Swapping residues in a minibinder against a bacterial MIP18 family-like protein

The target was a bacterial MIP18 family-like domain-containing protein: MSEAAGMPTEDQLRAAIRPIQDPEIHLGILDLGLIYGVQSEPNGTVRVRMTLTSPACPVGPLLQAQVHSALLKLPGVKEAKVELVWDPPWDPRTMATDDIKMELGLL

The starting design was an 88-residue minibinder: SDAEIYRVLAEGGSQAEFVRLLEGHFERHFSPSMMRVLRERGLQRFKGYTYEFSKEAESEREFWDMLNYSMEALREMHARELAARAAR

This is the structural model for those sequences.
Amino acid sequence: MSEAAGMPTEDQLRAAIRPIQDPEIHLGILDLGLIYGVQSEPNGTVRVRMTLTSPACPVGPLLQAQVHSALLKLPGVKEAKVELVWDPPWDPRTMATDDIKMELGLL
Amino acid sequence: SDAEIYRVLAEGGSQAEFVRLLEGHFERHFSPSMMRVLRERGLQRFKGYTYEFSKEAESEREFWDMLNYSMEALREMHARELAARAAR
């Protein structure tokens, strides 16, 4: 008897990340545009490329841990690799949702 | 000691007590130079946010897995900062 667990879709990966907020501004990291990419790999690994609102921000490691923990709870996920990336630099005018831009005073 | 960090969380202890124990943990596992850089970059805020995040852990194992992941991410951030300074 065998069971095969499928890997999460990109939509499922993003849904797992959606509740996570930047703890200083209390806005969702997905809606802020901080998640540059998510992907499932066949070997049970998921990968996230994410950035921060500022390179000097000390909360990055904590956000990485929160994303890591949320993804590990998904069916089929054996390992989660959460990488901080800085290129391109985060630009909320092009990367955040309109609701977030309104909250940040950019509209 | 380290055993008390999770106990404080599990028993509903104060943020101040957790943060104090967490700083002691960092001092035991990070070099003095890394601690100085962390303090310059807002270690107090990081510890407070860690308290809020860690309250959601469902077991001691989950707590330590999350904390250890964040500590390795801190080491990687520090190493990148040192490399960037050396390249200047």

The site centred on a helical stretch of the target carrying P58, V59, P61, L62 and A65, a largely nonpolar surface, with K73 farther along and P23 and E24 in a neighbouring loop. The binder faced it with helices 4 and 5. All structures and outcomes here were computed, not measured, and reflect how a prediction rated each variant's interface. Each trial started from the best design so far, which I call the template.

Trial 1 was Y69E, in binder helix 5. The tyrosine lay against target Q64, A65 and H68 and hydrogen bonded to the backbone of V82. This variant was predicted to bind far less tightly than the template. It had no reliable placement on the target. A short, charged glutamate probably could not cover the surface the ring had covered.

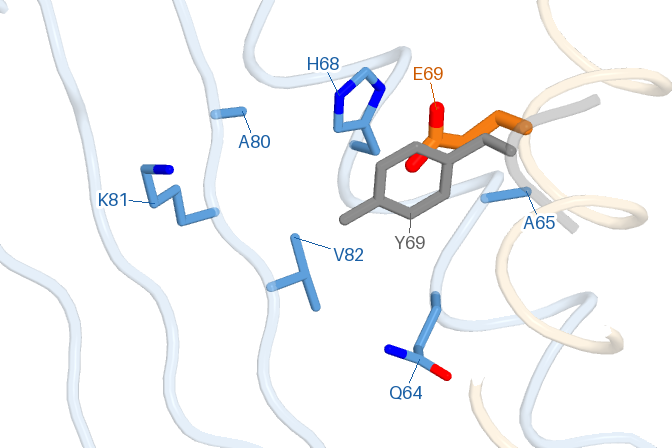
Y69E, with the old side chain gray, the new one orange, and target residues including Q64, A65, H68 and V82 blue. Each close-up shows one of several predicted models, with close polar atoms joined by dashes; the text counts only contacts that most of the models share.

Trial 2 was E62M, replacing a helix 5 glutamate that formed a salt bridge with target K73. Placed in the template, the swap was highly unfavorable to modelled binding. No dependable pose emerged. Losing a negative charge near the lysine, or exposing a greasy side chain there, may have been the cause.

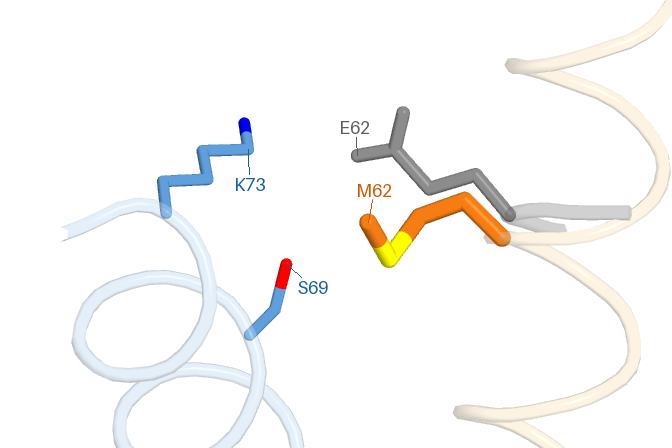
E62M, laid onto the template's pose, beside target S69 and K73.

Trial 3 combined R45W and Y49R in helix 4. Binder R45 had a salt bridge to target E24, while Y49 hydrogen bonded to E24 and rested against it, P23, V59 and L62. Taken as a pair, the swaps were expected to weaken binding greatly. The tryptophan reached target P23, P58 and V59, and the new arginine touched P23 and L62. Neither engaged E24, a plausible reason for the drop.

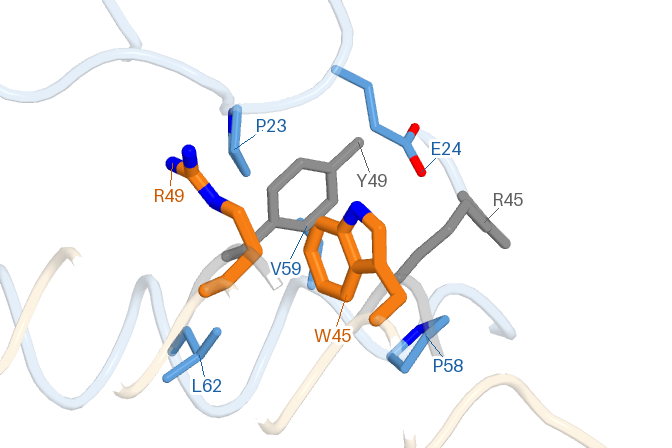
R45W and Y49R with target P23, E24, P58, V59 and L62.

Trial 4 was G42W, at a binder loop glycine that only grazed target P58. Think of this one as a large downgrade to predicted binding. The variant could not be placed with confidence. There may have been no room for tryptophan, or the loop may have needed the backbone angles glycine allows.

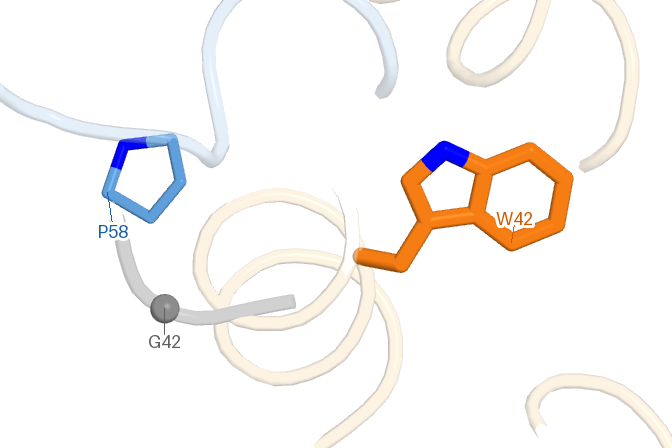
G42W, laid onto the template's pose, beside target P58.

Trial 5 paired F46M with E62I. Binder F46, in helix 4, sat against target P58 and L62, and E62 paired with target K73. One would expect this variant to bind much more weakly than the template. Its pose was too uncertain to read contacts from, and the lost ring, the lost charge or both could have been responsible.

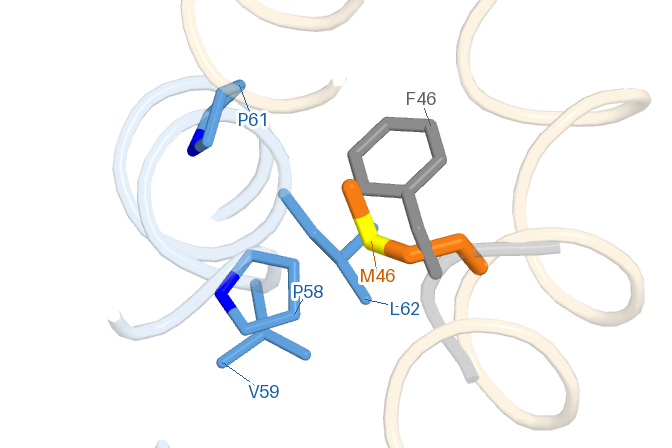
F46M with target P58, V59, P61 and L62.

Trial 6 brought E4R and R41N. Binder E4, in helix 1, had no lasting contact with the target, and R41, in helix 3, brushed target A56 and P58. Here the prediction was better binding, and both swaps entered the template. R4 stayed out of contact, N41 lightly touched target P58, and binder F46 picked up target P61. These small changes did not clearly explain the gain, and neither swap was tested alone.

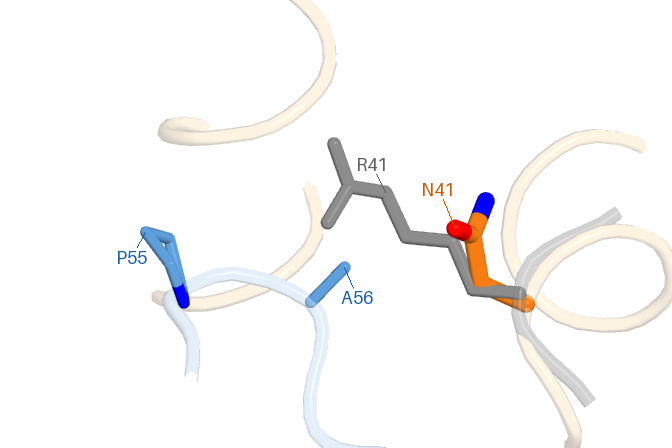
R41N with target P55 and A56.

Trial 7 combined E58K, at a binder loop position without steady target contact, and M66A in helix 5, where the methionine by then leaned on target A65. The variant was predicted to bind more tightly, and it became the template. K58 made no stable contact, and A66 just skimmed target A65 and S69. Less bulk may have let the helices settle together, though the charge reversal could also have contributed.

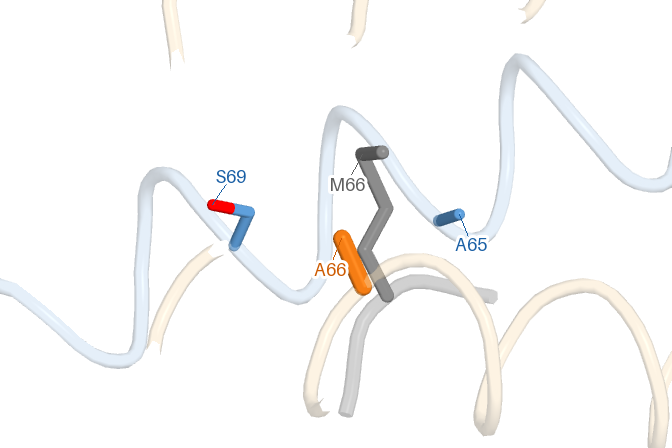
M66A with target A65 and S69.

Trial 8 was Y49W with A73L. Binder Y49 still covered target P23, E24, V59 and L62, and A73, in helix 5, met target P61. In the template, the pair was strongly unfavorable to computed binding. W49 kept the same neighbours but lost the hydrogen bond to E24, and L73 touched target P61 and Q64. Binder F53 gained target A65, while F46 lost P61. The missing tyrosine hydroxyl or crowding by either larger residue might account for the result.

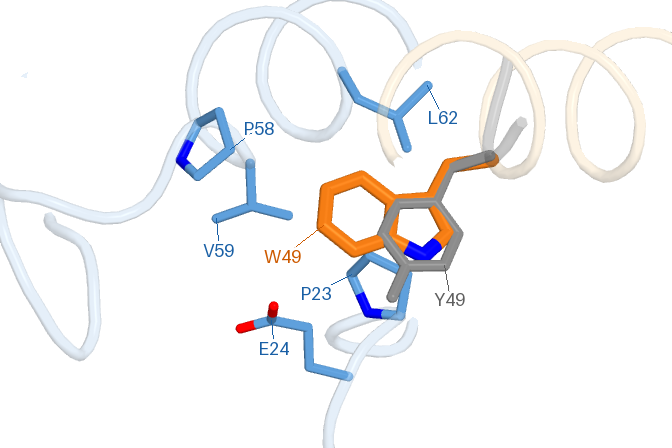
Y49W with target P23, E24, P58, V59 and L62.

Trial 9 was R80S, in helix 5, where the arginine made only glancing contact with target L84 and W86. Taken alone, this swap was predicted to loosen binding greatly. Serine had no steady hold on the target, and binder F46 moved from target P61 to P58. The long side chain may have steadied this edge, although its light contacts hardly explained so large a loss.

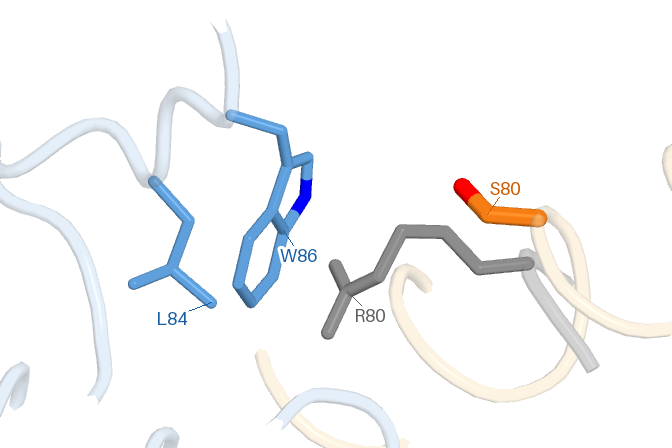
R80S with target L84 and W86.

Trial 10 was R45M. The arginine formed its salt bridge with target E24 and, in this template, also lay on P58. The swap amounted to a major downgrade in modelled binding. Methionine scarcely reached E24, and binder Y49 lost its own hydrogen bond to that glutamate. This suggested that the arginine both supplied a matching charge and held E24 in place for the tyrosine.

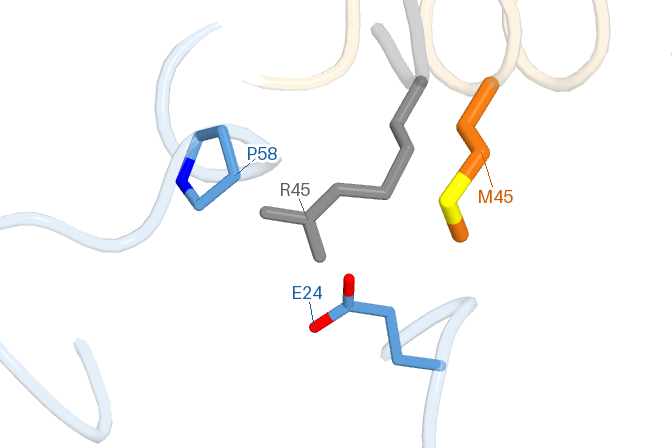
R45M with target E24 and P58.

Trial 11 was E62D, shortening the binder's partner for target K73 by one carbon. One would expect this variant to bind about as tightly as the template, which stayed unchanged. The aspartate made no consistent target contact, so the salt bridge itself appeared dispensable. Set beside E62M, this pointed to negative charge, or at least polarity, as the thing that mattered.

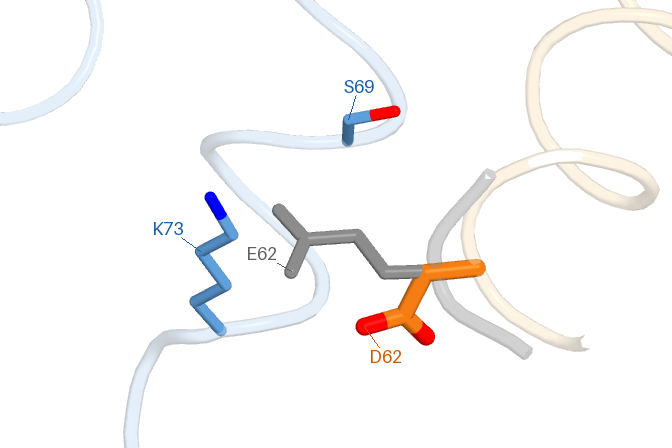
E62D with target S69 and K73.

Trial 12 joined E62Q, at the salt bridge to target K73, with A73T, facing target P61. The upshot was much worse predicted binding. Q62 only brushed K73, while T73 kept P61 and hydrogen bonded to target Q64. Binder S70 gained packing on P61 and a hydrogen bond to its backbone, but Y49 lost its bond to target E24. The new polar contacts apparently could not offset that loss, the removed charge, or both.

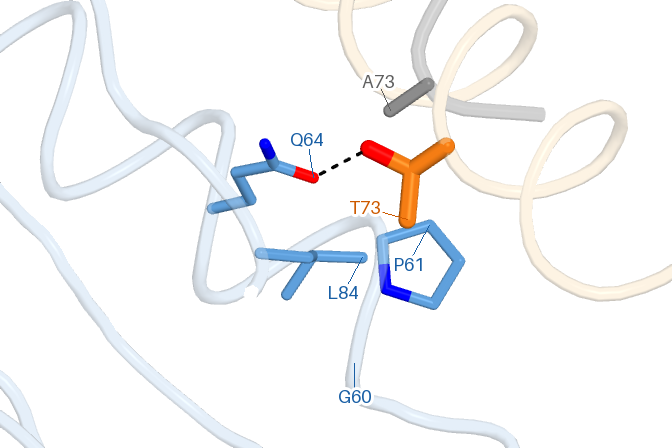
A73T with target G60, P61, Q64 and L84.

Trial 13 was S70L, at a helix 5 serine that scarcely met target P61 and A65. This variant was computed to bind more tightly, and it became the template. Leucine nestled against target P61, L62 and A65, probably filling a nonpolar space that serine had left open. Binder L38 and F46 gained target P58, and F53 gained A65, although Y69 gave up its hydrogen bond to target V82.

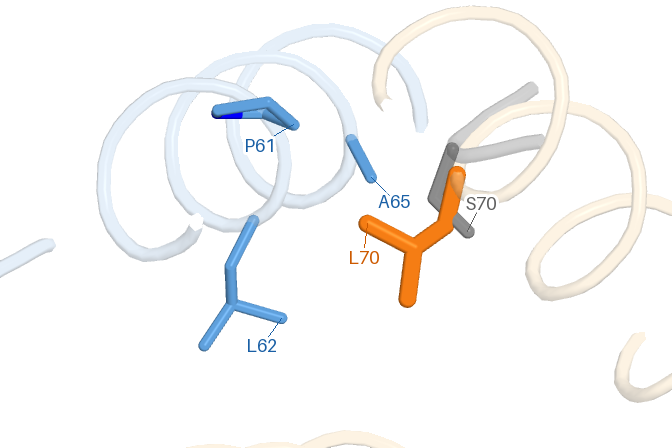
S70L with target P61, L62 and A65.

Trial 14 combined F46Y and A66L. Binder F46 rested on target P58 and L62, and A66 grazed A65. Placed in the template, these swaps were very unfavorable to predicted binding. Y46 added target V59 and a hydrogen bond to the L62 backbone, while L66 only skimmed target S69. The pose shifted, taking binder L38 and L74 off target P58 and parting E62 from K73. Either enlarged side chain might have pushed the binder out of its seat.

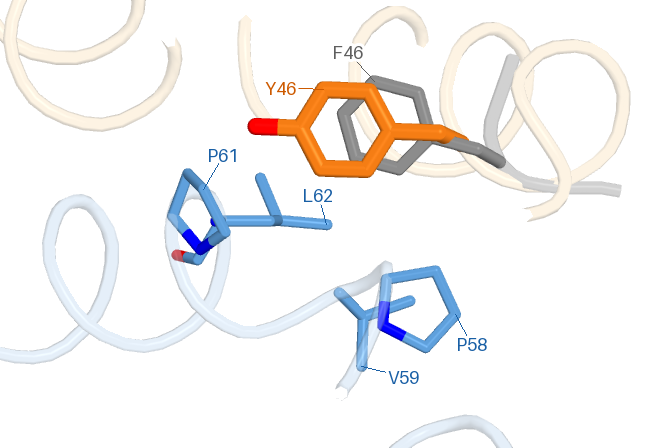
F46Y with target P58, V59, P61 and L62.

Trial 15 was L70P, replacing the leucine that lay against target P61, L62 and A65. On its own, the swap was expected to make binding far weaker. No trustworthy pose was found. Proline lacks the backbone NH that helical hydrogen bonding needs, so it likely distorted helix 5 as well as removing the leucine's packing.

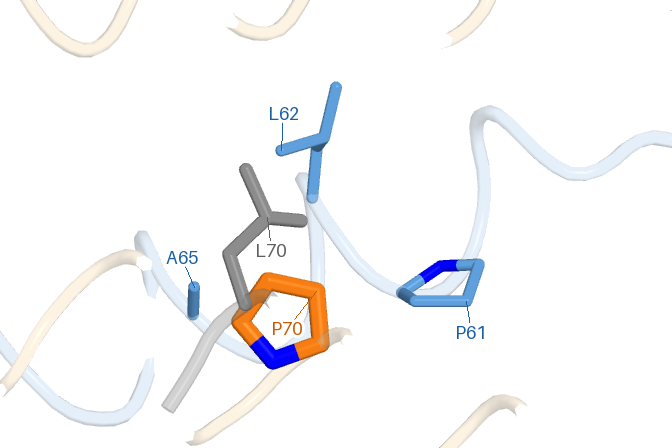
L70P with target P61, L62 and A65.

Trial 16 put R45M and E62D together, changing the binder's salt bridge partners for target E24 and K73. Think of the pair as a steep downgrade to computed binding. M45 turned up on a different patch, against target A65, H68, S69 and L72. D62 had no steady contact, and binder Y49 lost its hydrogen bond to E24. Given the single swaps on an earlier template, R45M was the likelier cause.

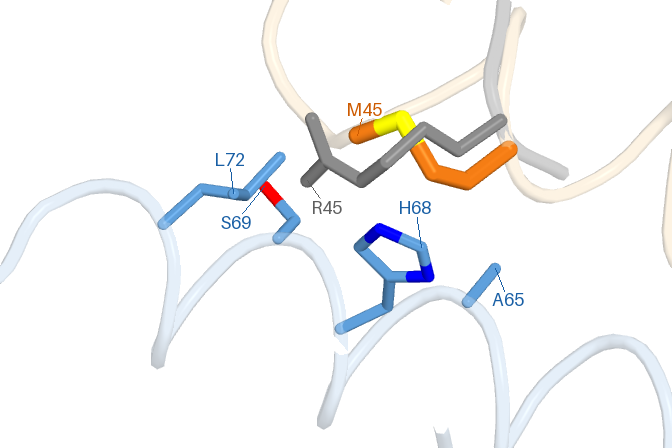
R45M, with the old binder laid onto the new pose, beside target A65, H68, S69 and L72.

Trial 17 was L70F, again at the leucine covering target P61, L62 and A65. One would expect this variant to bind more weakly than the template, though by less than with proline. The ring kept P61 and L62 but not A65, and binder F46 lost L62. Hydrogen bonds appeared from binder D65 to target H68 and from Y69 to the V82 backbone. Phenylalanine was probably too bulky to share the space with F46.

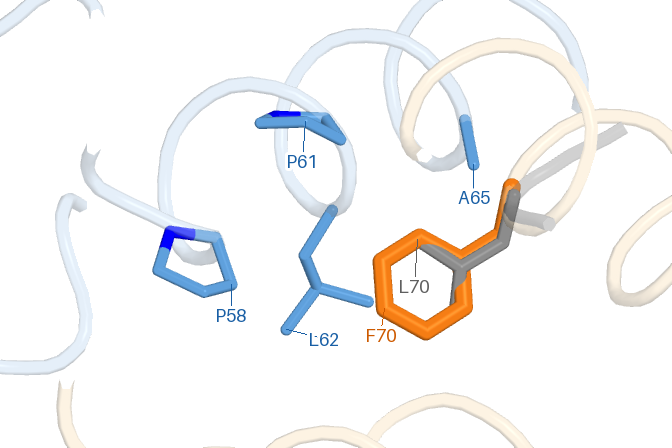
L70F with target P58, P61, L62 and A65.

The best design came from trial 13, carried E4R, R41N, E58K, M66A and S70L, and was predicted to bind far better than the start, with a confidently modelled interface: SDARIYRVLAEGGSQAEFVRLLEGHFERHFSPSMMRVLRENGLQRFKGYTYEFSKEAKSEREFWDALNYLMEALREMHARELAARAAR

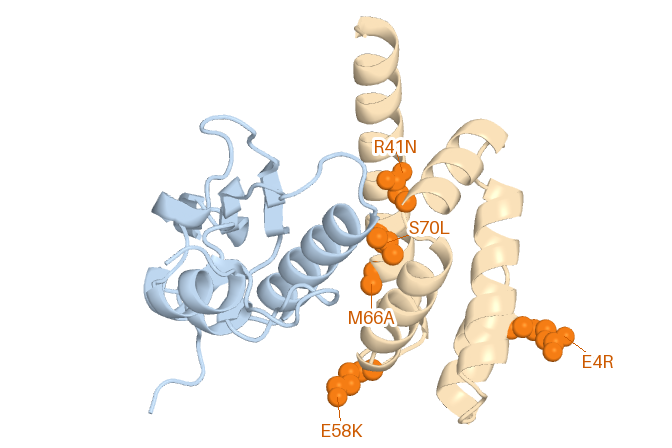
The final complex, with the target pale blue, the binder pale orange and the side chains that differ from the start as orange spheres.

For this target, the predictions favored a closely fitted nonpolar centre over P58, P61, L62 and A65. Binder F46, F53, L70, A73, L74 and M77 supplied it, and leucine suited position 70 better than serine, proline or phenylalanine. Around that centre, they favored binder R45 and Y49 holding target E24, a tyrosine at 69 against target Q64 and H68, an acidic residue at 62, and the long arginine at 80 by target W86. They disfavored tryptophan at the binder's loop glycine 42, proline within helix 5, and removing the charge at 45 or 62. Extra bulk at binder 46, 49, 66 and 73 also fared poorly, though only in paired swaps, and added hydrogen bonds did not rescue variants that disturbed the existing fit.